A glutamate on a helix sits at the heart of this site on a glyoxalase from the Terrabacteria group, flanked by arginines and a neighbouring strand. The binder is a nanobody, numbered sequentially rather than by an antibody scheme. Every structure and outcome here is a computed prediction, with no experiment to confirm it.

Target: MRDAHDAFHLAIPARDLDEAERFYVRGLGAKLARRYDDRITLDFFGDQVVCHLSDRIDPDPRLYPRHFGVSFRERADFDRLLRLVRLRELAVFSPVSTRFEGTAEEHLTVVLRDPSNNLLEFKHYLDPRMMY

Starting nanobody: QVQLVESGGGLVQAGGSLRLSCAASGFSIRRASAYWYRQAPGKEREWVAAIWGSKGTTEYADSVKGRFTISRDNAKNTVYLQMNSLKPEDTAVYYCYVVWGDSYWGQGTQVTVSA

That glutamate is the target's Glu21, which shares its helix with Asp18, Arg22, Val25 and Arg26. The strand runs from Leu32 to Arg35, followed by Tyr36 and Asp37 in a loop. The nanobody's CDR2 faces the helix, CDR3 follows the strand, and CDR1 reaches both. Each round mutates the parent, the best nanobody so far.

Round 1 combines Ser33 to Phe, Lys55 to Glu, Thr57 to Asp and Tyr97 to Gly. On the target, Ser33 hydrogen-bonds to Glu21 and Arg35, Lys55 forms a salt bridge with Asp16, Thr57 grazes Asp18, and Tyr97 contacts Lys31 and Leu32. Predicted affinity falls sharply. No reliable pose emerges. Placing acids beside the target's aspartates may contribute, but no mutation is isolated.

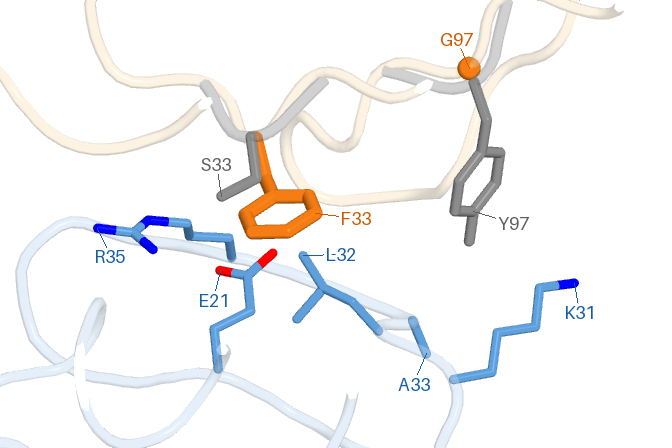
Ser33 to Phe and Tyr97 to Gly on the parent's pose near target Glu21 and Leu32, with old side chains gray, new ones orange and target residues blue. In every panel, a dashed line is a polar contact in that particular model; some don't hold up in repeat predictions, and the text doesn't count them.

Round 2 tries Ser33 to Tyr, Trp52 to Val, Lys55 to Glu and Ser103 to Leu. Trp52 hydrogen-bonds to the target's Glu21 and lies along its helix, while Ser103 brushes its Ala33. The modelled interface deteriorates badly. The nanobody has no dependable placement, and several polar contacts are at stake together.

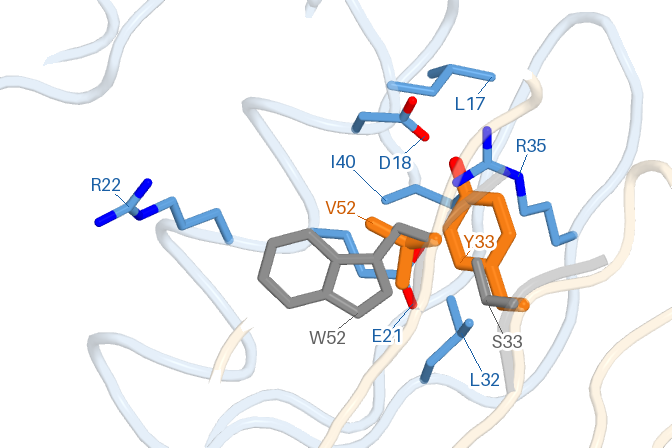
Trp52 to Val and Ser33 to Tyr on the parent's pose, near target Glu21, Arg22 and Arg35.

Round 3 takes Ser33 to Phe alone, replacing the CDR1 hydroxyl between the target's Glu21 and Arg35. This is predicted to impair binding severely. With no convincing pose, the likely reading is that a bulky, nonpolar ring cannot serve these charged partners. This mutation could alone account for round 1.

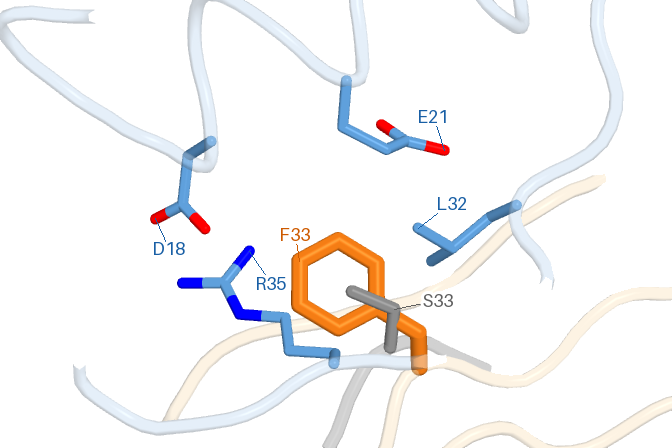
Ser33 to Phe beside target Glu21 and Arg35.

Round 4 changes Gly53 to Lys in CDR2, where the glycine skims the target's Asp18 and Arg35. Predicted affinity is far lower. The model finds no settled arrangement, perhaps because a long, positive side chain crowds that arginine.

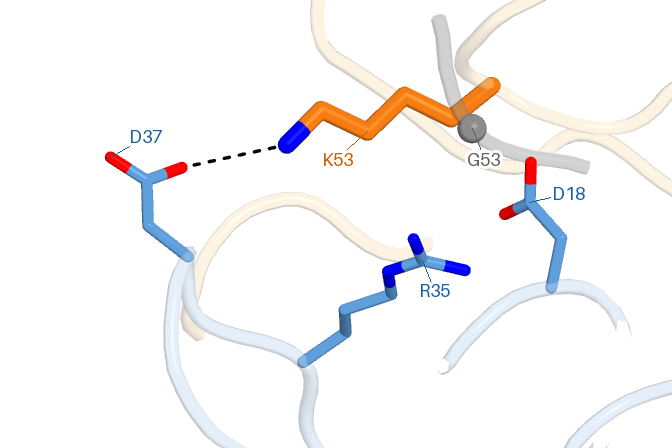
Gly53 to Lys near target Asp18, Arg35 and Asp37.

In round 5, Glu59 to Trp replaces a CDR2 acid that forms salt bridges with the target's Arg22 and Arg26. The variant is predicted to bind much more weakly. The ring rests against the target's Val25 and Arg26, but packing apparently cannot replace a negative charge beside these arginines.

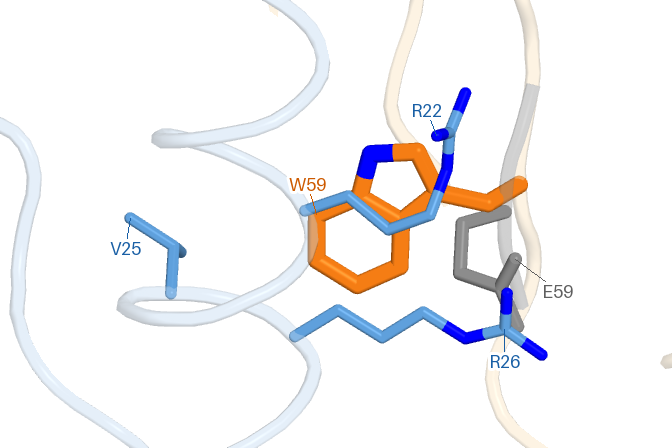
Glu59 to Trp against target Arg22, Val25 and Arg26.

Round 6 brings Tyr35 to Asp, Gly53 to Ser, Tyr97 to Pro and Ser103 to Asn. The nanobody's Tyr35 hydrogen-bonds to the target's Glu21 and covers its Val25 and Leu32. Predicted affinity falls steeply. No trustworthy pose remains. An acid facing the glutamate is one plausible cause among several.

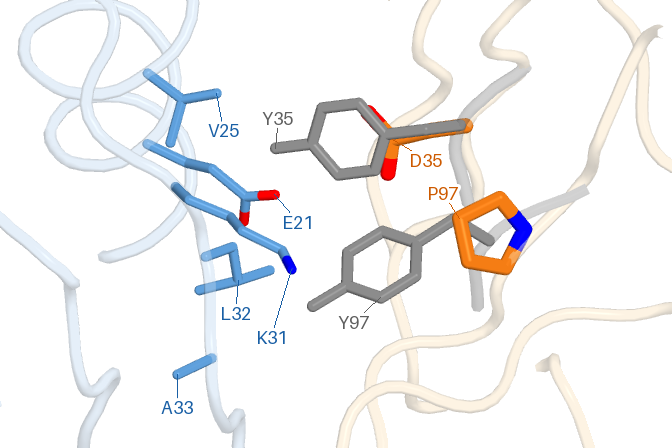
Tyr35 to Asp and Tyr97 to Pro on the parent's pose, near target Glu21, Val25 and Leu32.

Round 7 swaps Trp52 to Tyr, where the indole contacts the target's Glu21, Arg22 and Arg26. The modelled interface improves, and this becomes the parent. Tyrosine lies against the target's Asp18, Glu21 and Arg22 without the old hydrogen bond, suggesting that the smaller ring fits the helix better. Nearby, the nanobody's Glu59 loses its salt bridge to target Arg26, while its Lys65 no longer sits close to that like charge.

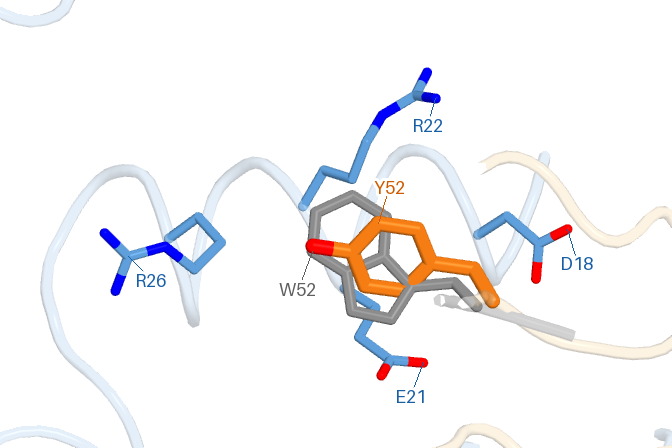
Trp52 to Tyr along target Asp18, Glu21, Arg22 and Arg26.

Round 8 joins Arg31 to His, Gly53 to Leu, Val99 to Leu and Gly101 to Gln. Arg31 pairs with the target's Asp37, Val99 nestles against its strand, and Gly101 makes a backbone hydrogen bond with its Arg35. The set is predicted to impair binding greatly. Without a credible pose, the cause stays unresolved.

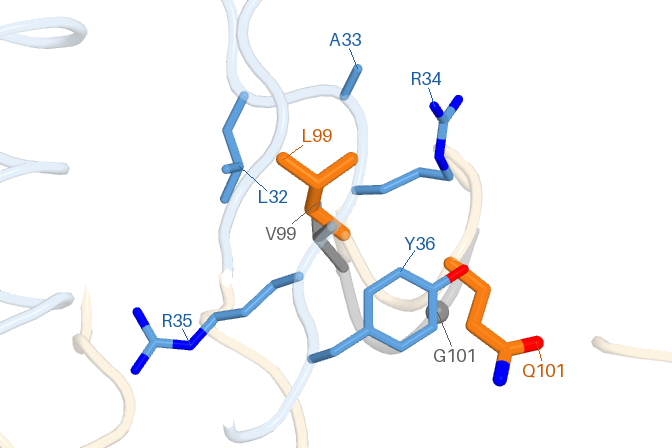
Val99 to Leu and Gly101 to Gln on the parent's pose, beside target Leu32 through Tyr36.

Round 9 tests Gly101 to Leu, at CDR3's backbone link to the target's Arg35. Predicted affinity is lower. The link survives and leucine adds packing on the target's Tyr36, so the contacts do not explain the loss.

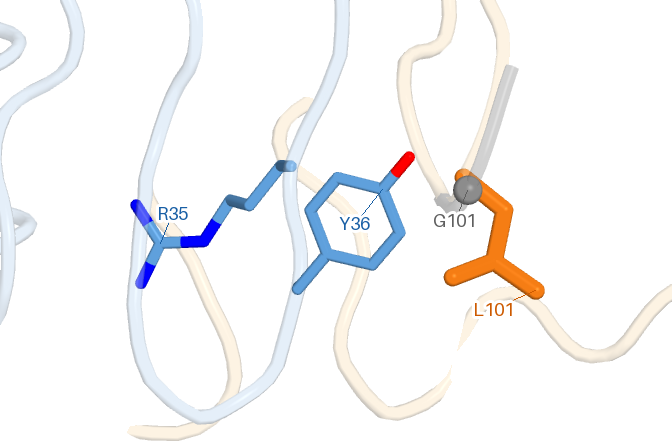
Gly101 to Leu beside target Arg35 and Tyr36.

Round 10 makes Arg31 to Leu, at the CDR1 salt bridge with the target's Asp37. The nanobody is predicted to bind more weakly. Leucine only grazes the target's Arg35, and the lost charge pair is the likely cost.

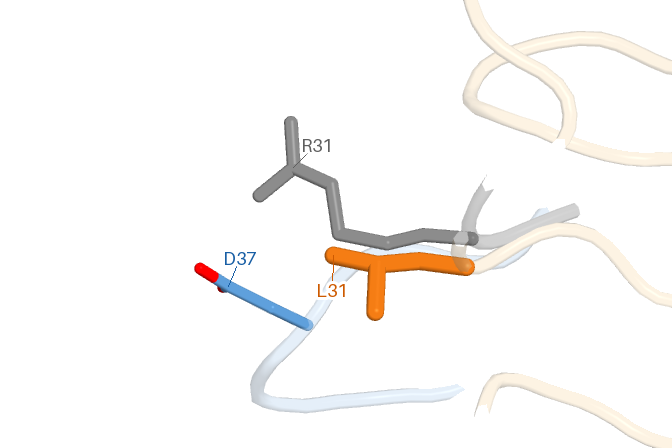
Arg31 to Leu near target Asp37.

Round 11 turns Gly53 to Asn, again at the fringe of the target's Asp18 and Arg35. The modelled interface deteriorates sharply. No reliable pose forms even with this modest, neutral side chain, so charge is probably not the whole story here.

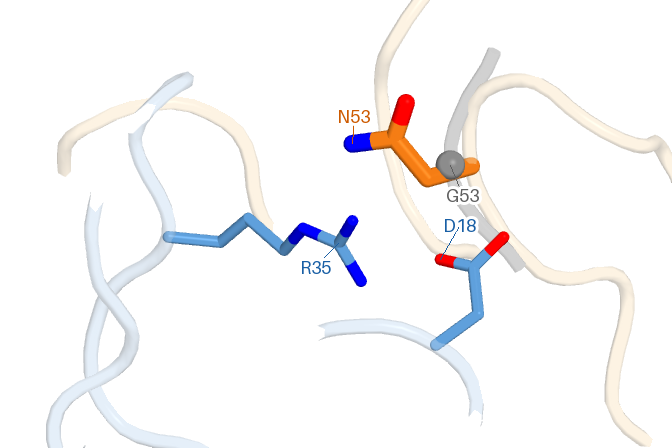
Gly53 to Asn near target Asp18 and Arg35.

In round 12, Tyr52 to Ser removes the ring lying on the target's Asp18, Glu21 and Arg22. Predicted affinity falls. Serine gains a hydrogen bond to that glutamate and other contacts shift, but the packing is gone. Covering the helix seems to matter more than the bond.

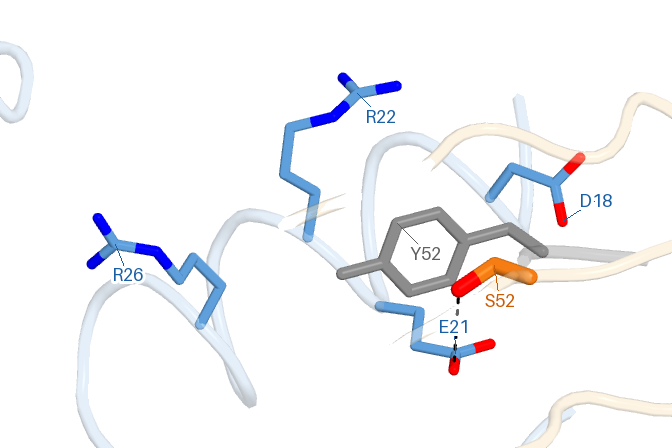
Tyr52 to Ser facing target Asp18, Glu21 and Arg22.

Round 13 changes Tyr97 to Phe, deleting the CDR3 hydroxyl that bonds to the backbone of the target's Leu32. Predicted affinity is essentially unchanged, and the parent stays. Phenylalanine makes only glancing contact there, so that bond appears dispensable.

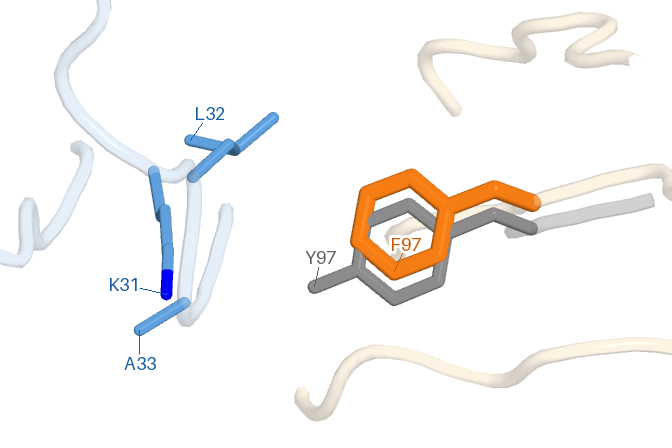
Tyr97 to Phe near target Lys31, Leu32 and Ala33.

Round 14 combines Arg31 to Asn, Tyr52 to Trp, Val99 to Leu and Gly101 to Leu, at positions touching the target's Asp37, helix and strand. Predicted affinity is much lower. No dependable pose is found, and several individually unfavourable changes may be adding up.

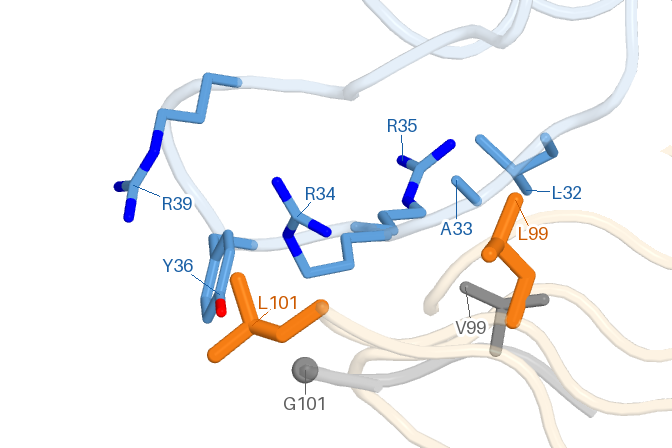
Val99 to Leu and Gly101 to Leu on the parent's pose, along target Leu32 through Tyr36.

Round 15 repeats Tyr52 to Trp, Val99 to Leu and Gly101 to Leu, adding Ser103 to Arg where the serine now bonds to the backbone of target Ala33. The variant is predicted to bind far more weakly. Its placement is again uncertain. Leucine at nanobody position 99 recurs in rounds 8, 14 and 15, which makes it suspect, though it is never tested alone.

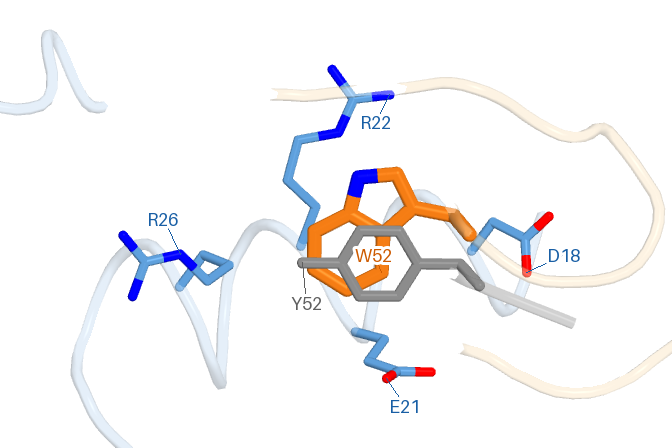
Tyr52 to Trp near target Asp18, Glu21, Arg22 and Arg26.

Round 16 changes Gly53 to Pro, at the same light contact with the target's Asp18 and Arg35. This is predicted to improve binding and is carried forward. Proline presses against that arginine, while the nanobody's Ser54 and Lys55 gain hydrogen bonds to the aspartate. Unlike lysine or asparagine, its compact ring restricts the backbone, plausibly holding CDR2 in a productive shape.

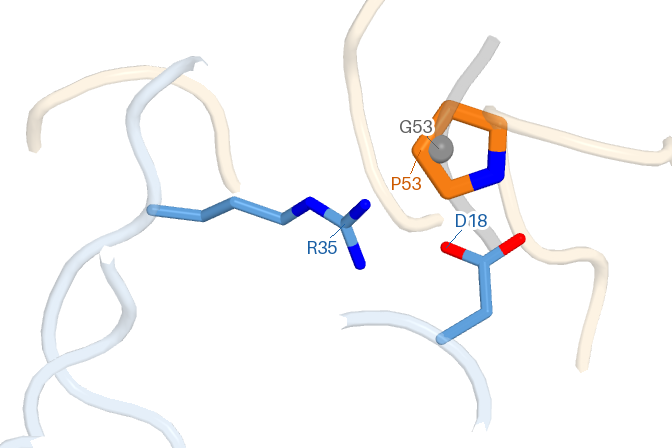
Gly53 to Pro beside target Asp18 and Arg35.

Round 17 trims Ser33 to Ala, removing the hydroxyl that bonds to the target's Glu21 and Arg35. Predicted affinity falls drastically. No convincing pose survives. Since alanine adds no bulk, the hydroxyl itself appears necessary.

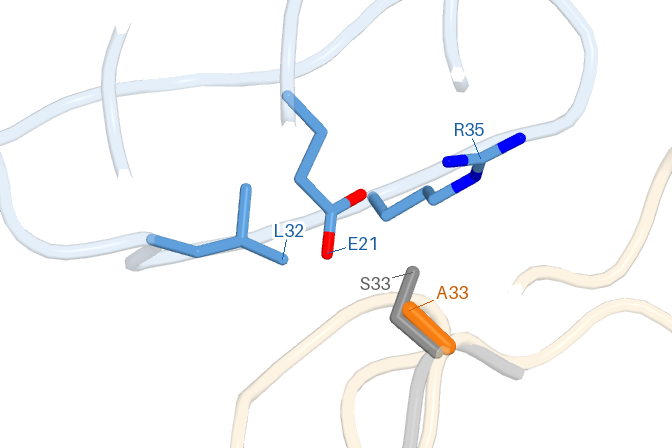
Ser33 to Ala near target Glu21, Leu32 and Arg35.

Round 18 combines Glu59 to Asp, Tyr97 to Asn, Gly101 to Arg and Ser103 to Thr. On the target, Glu59 now rests against Arg22 and Arg26, Tyr97 and Gly101 bond to the backbones of Leu32 and Arg35, and Ser103 skims Leu32 and Ala33. Predicted affinity rises, and all four are kept. Asp59 forms a salt bridge with target Arg22, Arg101 retains the backbone bond and packs on target Tyr36, and Thr103 bonds to the backbone of target Ala33. Asn97 has no lasting contact, and Ser33 loses its bond to target Arg35. The charge pairing may help, but no single mutation can be credited.

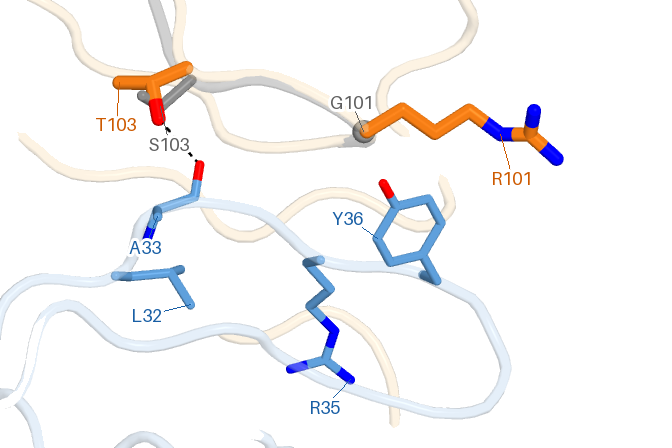
Gly101 to Arg and Ser103 to Thr beside target Ala33, Arg35 and Tyr36.

This design is the overall best, with a confidently modelled interface and far higher predicted affinity than the start. It carries Tyr52, Pro53, Asp59, Asn97, Arg101 and Thr103.

Final nanobody: QVQLVESGGGLVQAGGSLRLSCAASGFSIRRASAYWYRQAPGKEREWVAAIYPSKGTTDYADSVKGRFTISRDNAKNTVYLQMNSLKPEDTAVYYCNVVWRDTYWGQGTQVTVSA

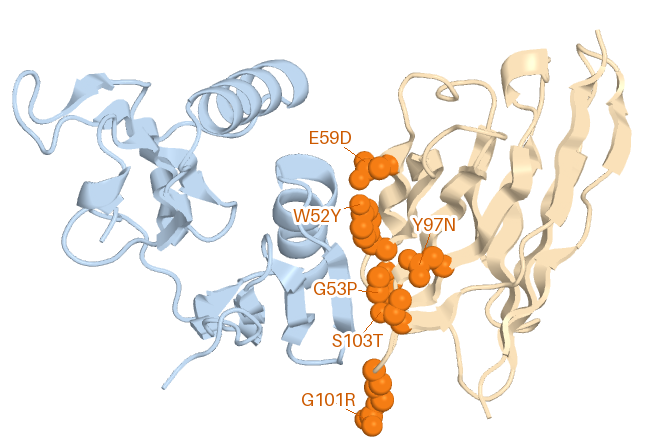
The final complex, with the target pale blue, the nanobody pale orange and side chains that differ from the start as orange spheres.

The predictions favor a nanobody that offers hydroxyls to the target's Glu21, from Ser33 and, less directly tested, Tyr35. They favor tyrosine at position 52 to cover the helix, with proline at 53 in a loop that engages the target's Asp18. Charges should be complementary, with Arg31 facing the target's Asp37, Lys55 its Asp16, and an acid at 59 its Arg22. Along the target's strand and loop, the best design keeps Val99, Trp100 and backbone hydrogen bonding, while the hydroxyl at 97 seems optional. The models disfavor losing the hydroxyl at 33, lysine or asparagine at 53, leucine at 101, and trading the charges at 31 or 59 for hydrophobic packing.